# Minibinder variants against a CdiA tRNase domain

The target was the CdiA C-terminal tRNase domain-containing protein from Hamadaea sp.

Target sequence: MHGRQFREGRVTSQTQPLEDESYGAEDAFVETWRRNALGLDPATGRFRRSEAETAWRVQDSLGVQLRRSPDPNVDWIDATGRTVDAVGNFPGRHFERQWPNLQARIRDHLEKAELVPVDVAQFSPEQIARVRRFIDDNALGPRAFIVGD

Starting binder: MKFEFDKAKKTVRITMPAPKGKEIIVDGKLEDNKLFAKVKLKDPNSVTEVDQVILDVDPSFIKLQ

Modelled complex:
């Protein structure tokens, strides 16, 4: 097993001419699966859509493609092997209660992953500003950075 | 990760390794721009369906003739 991905020519039965609707459907299936598998928990086989959405935001922000990490302690890796471990993406109504935990998780994740995106998609502008200030005041960038703003 | 397609049935089986010597098996079917996927965990003694998802397929990935 080589966990690099099927794109290295490991797709079976890929001998058919391009151009029919059946073939296009196979490509659509592969692409849809690849995007959503970013939210697949490899230990349980369950999809977590919020994790996939965070992964998509990270891909857009960095201009990279991600894959699920073979290390269960890290969410994703990119093509160069950079590890990515995201935090955030919880409802802003919980922000005040969760703020100390979010700060601690940012710091903890920086000790085990190269990149720590903070997904602020559900936060208010004021809450986003607090996250940004925390990152700036503690010189945690560029490894910690905001997505979803 | 391994993809095995059945073009006539518009189905796919995806096989992926999982921790602790297990495998993830996904049986998917494309109907009406949706992918119906059943996710299973396999170990030497059993195969258990653990999730079922319906994923929307972007029409731009379907090349029309």
């Amino acid at each position: 097993m080589h966990g690099r991905q099927f794109r290295e020519g490991r797709v079976t039965s890929q001998t058919q001419p391009l151009e029919d609707e059946s073939y296009g459907a196979e490509d659509a299936f592969v692409e849809t699966w690849r995007r959503n598998a970013l939210g697949l928990d490899p230990a349980t086989g369950r999809f977590r859509r919020s994790e996939a959405e965070t992964a998509w935001r990270v891909q857009d922000s960095l201009g990279v493609q991600l894959r699920r990490s073979p290390d269960p302690n890290v969410d994703w890796i990119d093509a160069t092997g950079r590890t990515v471990d995201a935090v955030g993406n919880f409802p802003g109504r919980h922000f005040e209660r969760q703020w100390p935990n979010l700060q601690a998780r940012i710091r903890d994740h920086l000790e085990k992953a190269e990149l720590v995106p903070v997904d602020v998609a559900q936060f208010s502008p004021e809450q986003i500003a607090r996250v940004r200030r925390f990152i700036d005041d503690n010189a945690l960038g560029p490894r910690a950075f905001i997505v979803g703003d | 990760m391994k993809f095995e397609f059945d073009k006539a049935k518009k189905t796919v089986r995806i096989t992926m390794p999982a921790p602790k010597g297990k495998e993830i098996i996904v049986d998917g079917k494309l109907e009406d721009n949706k992918l119906f996927a059943k996710v299973k965990l396999k170990d030497p003694n059993s195969v258990t369906e653990v999730d079922q998802v319906i994923l929307d397929v972007d029409p731009s990935f379907i090349k029309l003739q």

None of these binders was made or assayed; all structures and binding effects are computational predictions.

## 1. I24K

I24K was predicted to impair binding severely relative to the starting binder, which remained the baseline (the best design so far). In the binder's third strand, Ile24 had rested against target loop residues Leu40 and Pro42. The variant could not be placed reliably, possibly because charged lysine suits this nonpolar patch poorly.

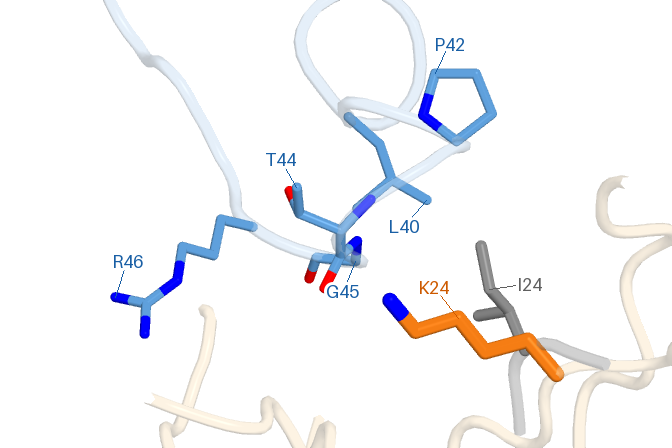
I24K near target Leu40 and Pro42, with the old side chain gray, the new one orange and target residues blue. The close-ups each come from a single predicted structure, whose polar contacts are dashed; the discussion ignores those that don't recur across predictions.

## 2. V39Y

The predicted effect of V39Y was strongly negative. Val39, in the binder's fourth strand, had lain against target Gly45 and Phe47. No dependable complex emerged with tyrosine, whose ring may be too large for a spot so near the target's backbone.

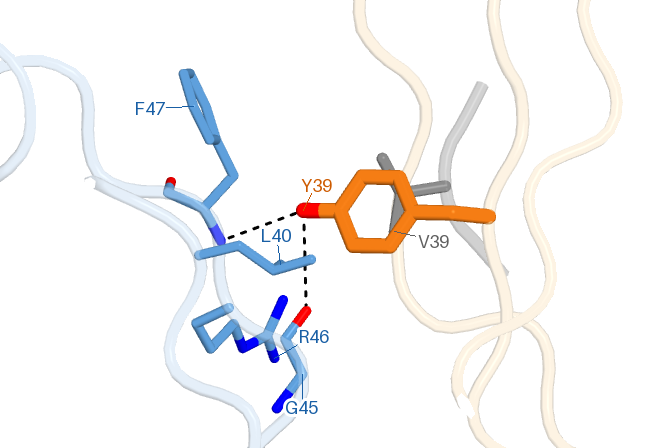
V39Y with target Leu40, Gly45, Arg46 and Phe47.

## 3. F3W/L30I/A37L

F3W/L30I/A37L was predicted to be highly deleterious. Binder Phe3 had contacted target helix residues Val30 and Trp33, binder Leu30 had met target Phe29, and binder Ala37 had no steady partner. The variant's placement was uncertain. Added bulk may have crowded the interface or the fold, but no substitution could be singled out.

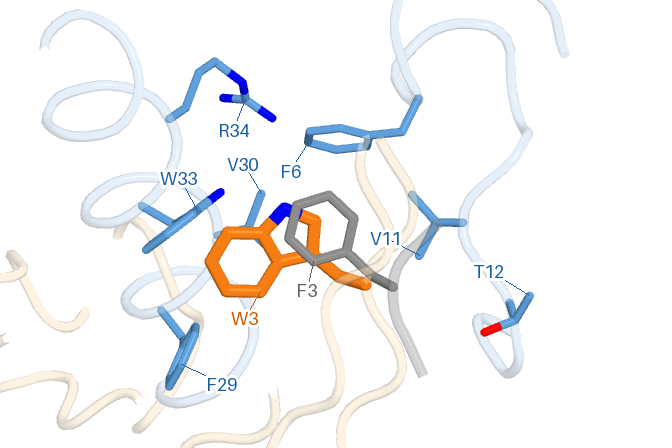
F3W with target residues including Phe29, Val30 and Trp33.

## 4. L55F

L55F was predicted to improve binding and became the baseline. Leu55, in the binder's fifth strand, had touched target Trp33 and Asn36. In a shifted pose, phenylalanine kept both and also reached target Thr32 and Phe47. The broader ring probably filled the space between the target's helix and loop more completely.

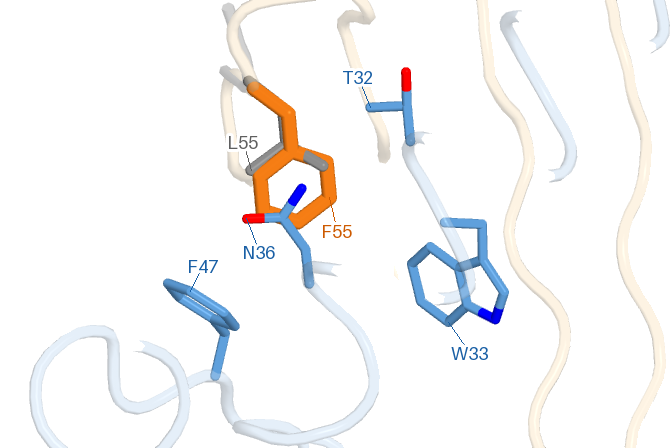
L55F with target Thr32, Trp33, Asn36 and Phe47.

## 5. F5Y/D51H/L64F

For F5Y/D51H/L64F, the predicted effect was strongly negative. Binder Tyr5 kept phenylalanine's contacts with target Glu26 and Phe29, and binder Phe64 newly grazed target Glu21. Binder Asp51 had lain against target Arg46 and hydrogen-bonded to the Phe47 backbone, whereas histidine only brushed target Gly45 and Phe47. Losing that polar anchor was a plausible cause, though not isolated.

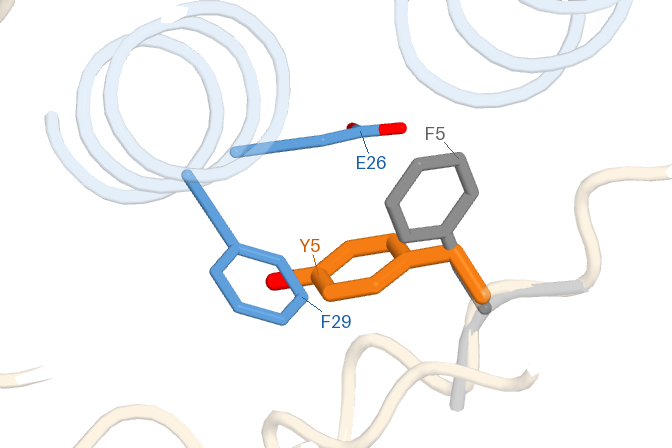
F5Y with target Glu26 and Phe29.

## 6. K7N

K7N was predicted to be neutral and was not kept. Binder loop residue Lys7 had only skimmed target Ser22, while asparagine hydrogen-bonded to target Asp27. As the pose shifted, binder Lys10 met target Phe29 and binder Asp51 formed a salt bridge with target Arg46, but binder Phe61 left target Ala28 and Glu31. Gains and losses may have cancelled.

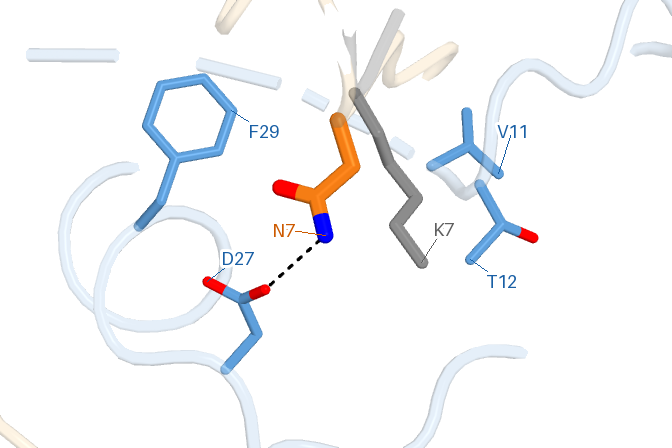
K7N with target Val11, Thr12, Asp27 and Phe29.

## 7. L35K

L35K was predicted to impair binding greatly. Leu35, in the binder's fourth strand, had sat against target Phe29 and Thr32; lysine found no lasting partner. Binder Val53 also lost target Phe47, and binder Phe61 lost target Glu31. A charge here may have unsettled the nonpolar face of the sheet.

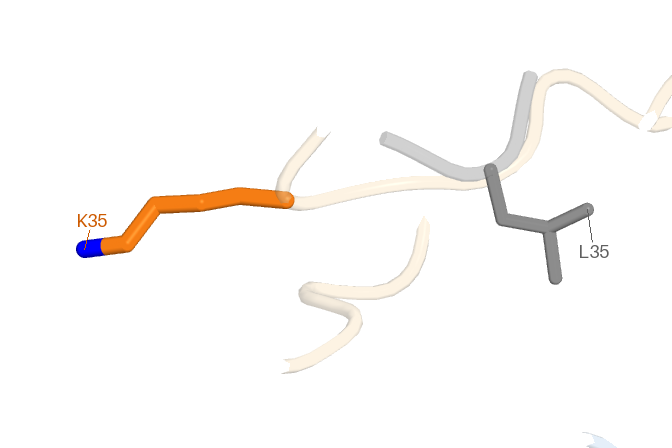
L35K, with no target residue near enough to show.

## 8. N33L/L35P

N33L/L35P was predicted to be deleterious. The binder adopted a different pose, in which its loop residue 33, previously unengaged, reached target Phe29 as leucine. Binder Pro35 lost leucine's contacts with target Phe29 and Thr32. Proline lacks a backbone hydrogen-bond donor and may have distorted the strand.

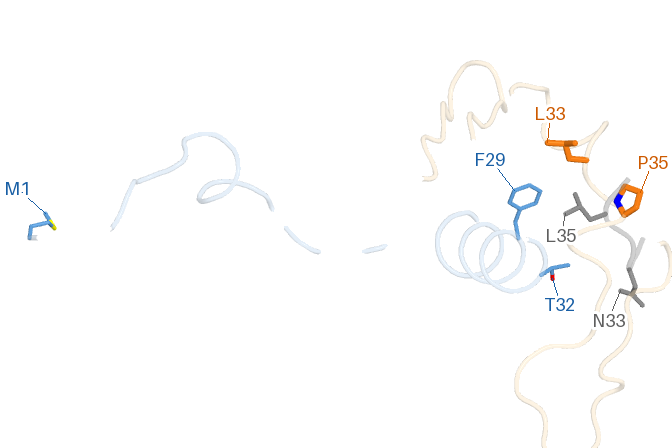
N33L/L35P with target Met1, Phe29 and Thr32.

## 9. L41S/P59K

The predicted effect of L41S/P59K was negative. Serine gave up binder Leu41's faint contact with target Ala43 and Thr44, and binder position 59 had no steady partner before or after. Binder Val50 gained target Arg46, while binder Phe61 lost target Ala28 and Glu31. The shifted pose may have mattered more than the small local loss.

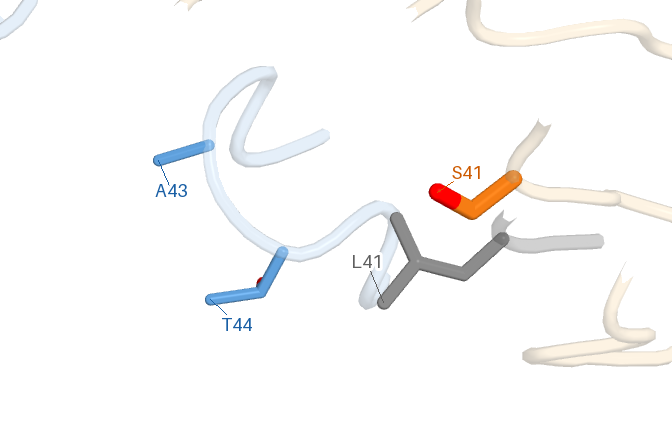
L41S with target Ala43 and Thr44.

## 10. A8E/V12F

A8E/V12F was predicted to be beneficial and became the baseline. Binder loop position 8 stayed clear of the target. In the binder's second strand, Phe12 met target Phe29 as valine had, while binder Phe55 lost target Trp33. Contact between aromatic rings may have helped, but the contacts did not clearly explain the gain.

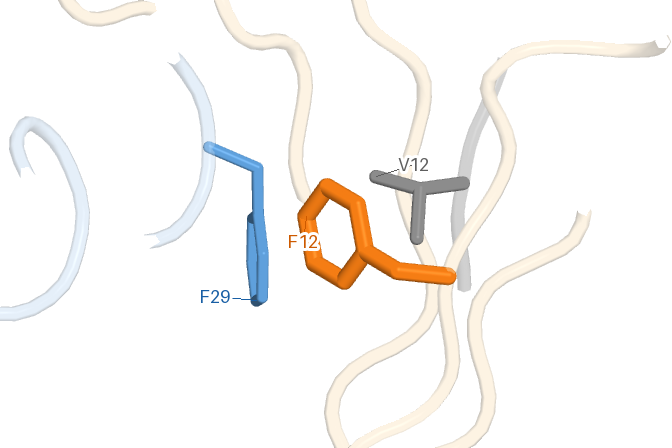
V12F with target Phe29.

## 11. F12L/L35K

F12L/L35K was predicted to impair binding severely. Both replaced binder residues had contacted target Phe29, and the variant had no trustworthy pose. L35K had already been very damaging alone, so the result said little about leucine at position 12.

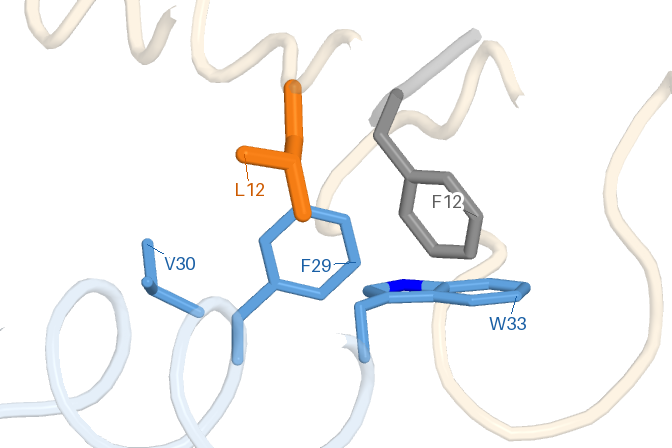
F12L with target Phe29, Val30 and Trp33.

## 12. F5V/K10Y/F61E

F5V/K10Y/F61E was predicted to be strongly deleterious. Binder Phe5 had covered target Ala25, Glu26 and Phe29; valine reached only Glu26. Binder Tyr10 lost lysine's contact with target Ala25 and salt bridge to Glu21. Binder Phe61 had spanned target Asp27, Ala28 and Glu31, whereas glutamate merely grazed Glu31. Lost packing and repulsion from this acidic surface probably both contributed.

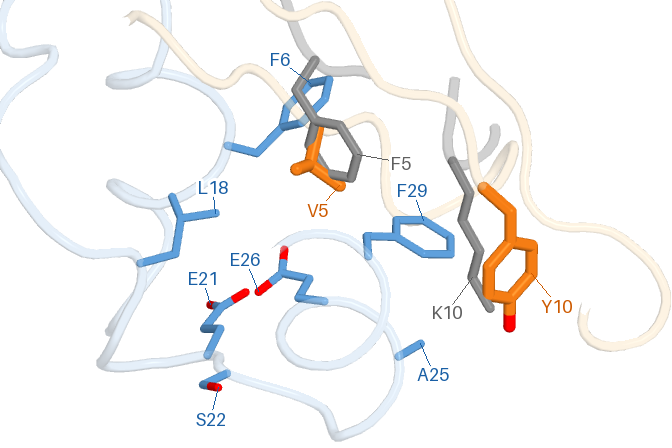
F5V and K10Y with target residues including Glu21, Ala25, Glu26 and Phe29.

## 13. V53T/I62V

V53T/I62V had a strongly negative predicted effect. Binder Val53 had lain against target Phe47, while Ile62, in the binder's helix, had only brushed target Gly24 and Ala28. The variant could not be positioned reliably. Placing threonine's hydroxyl against an aromatic ring was the likelier problem, though neither substitution was tried alone.

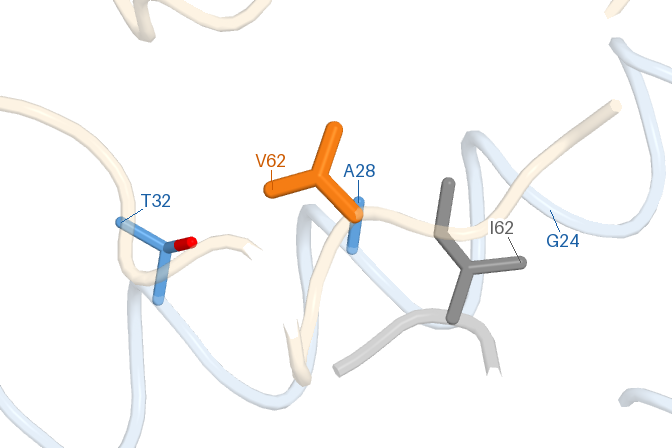
I62V with target Gly24, Ala28 and Thr32.

## 14. F5L/D51E/L64A

F5L/D51E/L64A was predicted to impair binding. Binder Leu5 kept target Phe29 but lost Ala25 and Glu26, and binder Ala64 gave up a marginal contact with target Arg10. Binder Glu51 preserved the hydrogen bond to target Phe47 and added a salt bridge with Arg46. Reduced coverage of the target's helix may have outweighed that addition.

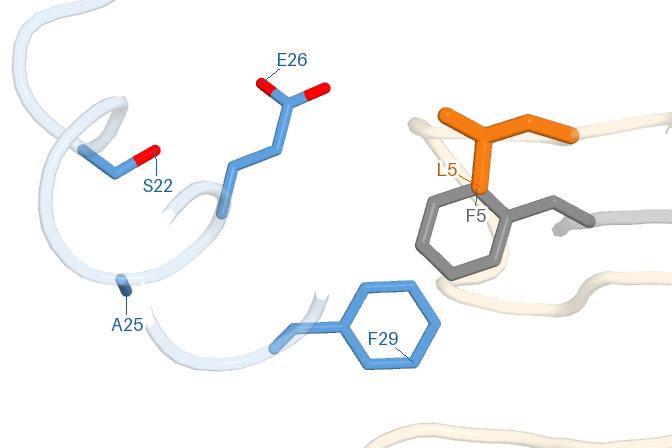
F5L with target Ser22, Ala25, Glu26 and Phe29.

## 15. F55Y

F55Y was predicted to be highly deleterious. Binder Phe55 had nestled against target Asn36 and Phe47, and adding a hydroxyl left no credible pose. Since leucine and phenylalanine both fitted here, the site probably lacked room or a hydrogen-bond partner for a polar tip.

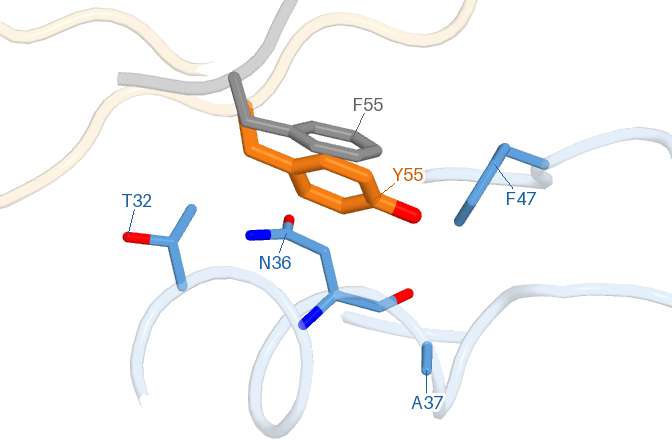
F55Y with target Thr32, Asn36, Ala37 and Phe47.

## 16. P44A

P44A was predicted to be neutral, and the baseline stayed unchanged. Neither proline nor alanine at this binder loop position engaged the target steadily. The pose shifted and binder Phe3 lost target Trp33, at no evident cost.

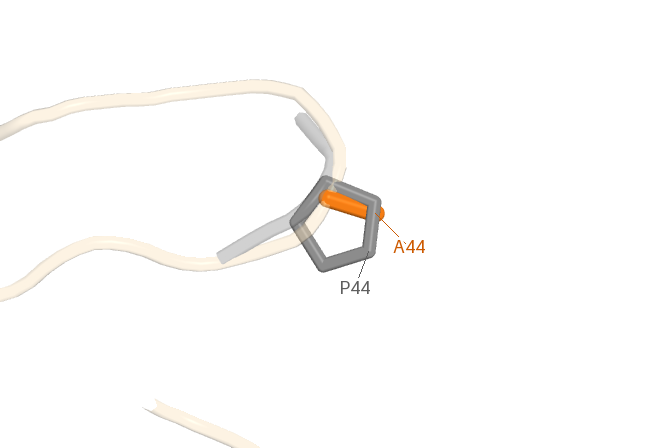
P44A, with no target residue within drawing distance.

## 17. F12V/P44A/I62L

F12V/P44A/I62L was predicted to improve binding and became the baseline. Restored binder Val12 still met target Phe29, while binder Ala44 and Leu62 had no steady partners. In the shifted pose, binder Phe3 gained target Val30, binder Phe55 regained target Trp33, and binder Asp56 formed a backbone hydrogen bond with target Asn36. Binder Leu35 lost target Phe29 and Thr32. The benefit seemed to come from this reseating and could not be assigned to one substitution.

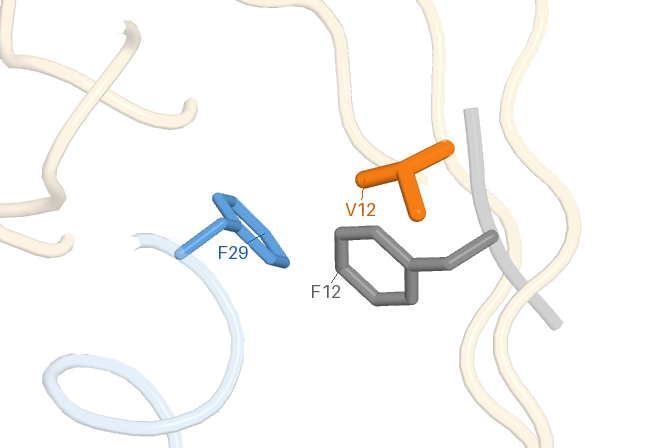
F12V with target Phe29.

## The best design

Variant 17 was the best overall. It carried A8E/P44A/L55F/I62L and was predicted to bind far better than the starting binder, with a confidently modelled interface.

Final binder: MKFEFDKEKKTVRITMPAPKGKEIIVDGKLEDNKLFAKVKLKDANSVTEVDQVIFDVDPSFLKLQ

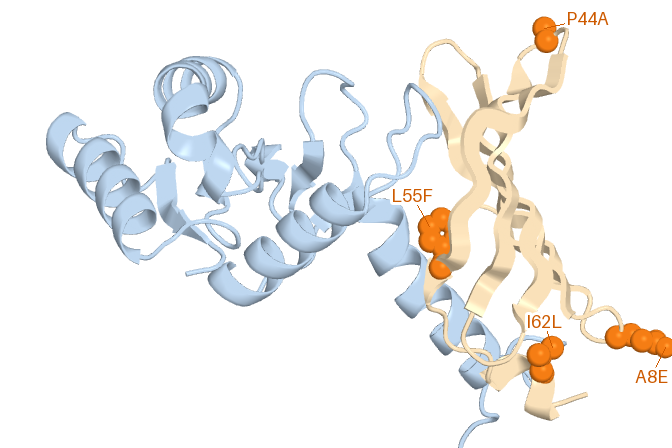
The final complex, with the target pale blue, the binder pale orange and side chains changed from the start as orange spheres.

## What the predictions favored

The predictions favored a nonpolar binder face over the target's helix and following loop. Binder Phe3, Phe5, Val12, Ile14, Met16, Val26 and Phe61 covered the surface around target Phe29 and Trp33. Position 12 accepted valine or phenylalanine, while every variant replacing Phe5 fared worse, though always alongside other substitutions. The clearest preference was for binder Phe55, between target Trp33, Asn36 and Phe47.

Along the target's Leu40 to Phe47 loop, the favored binder residues were aliphatic: Ile24, Val39 and Val53. Binder Asp51 supplied a hydrogen bond to the target's Phe47 backbone, which glutamate also made but histidine did not.

The predictions argued against lysine at binder positions 24 and 35, even though Leu35 ended without steady target contact, and against tyrosine at 39 and 55. Evidence from combined substitutions also suggested avoiding proline at 35, threonine at 53 and glutamate at 61.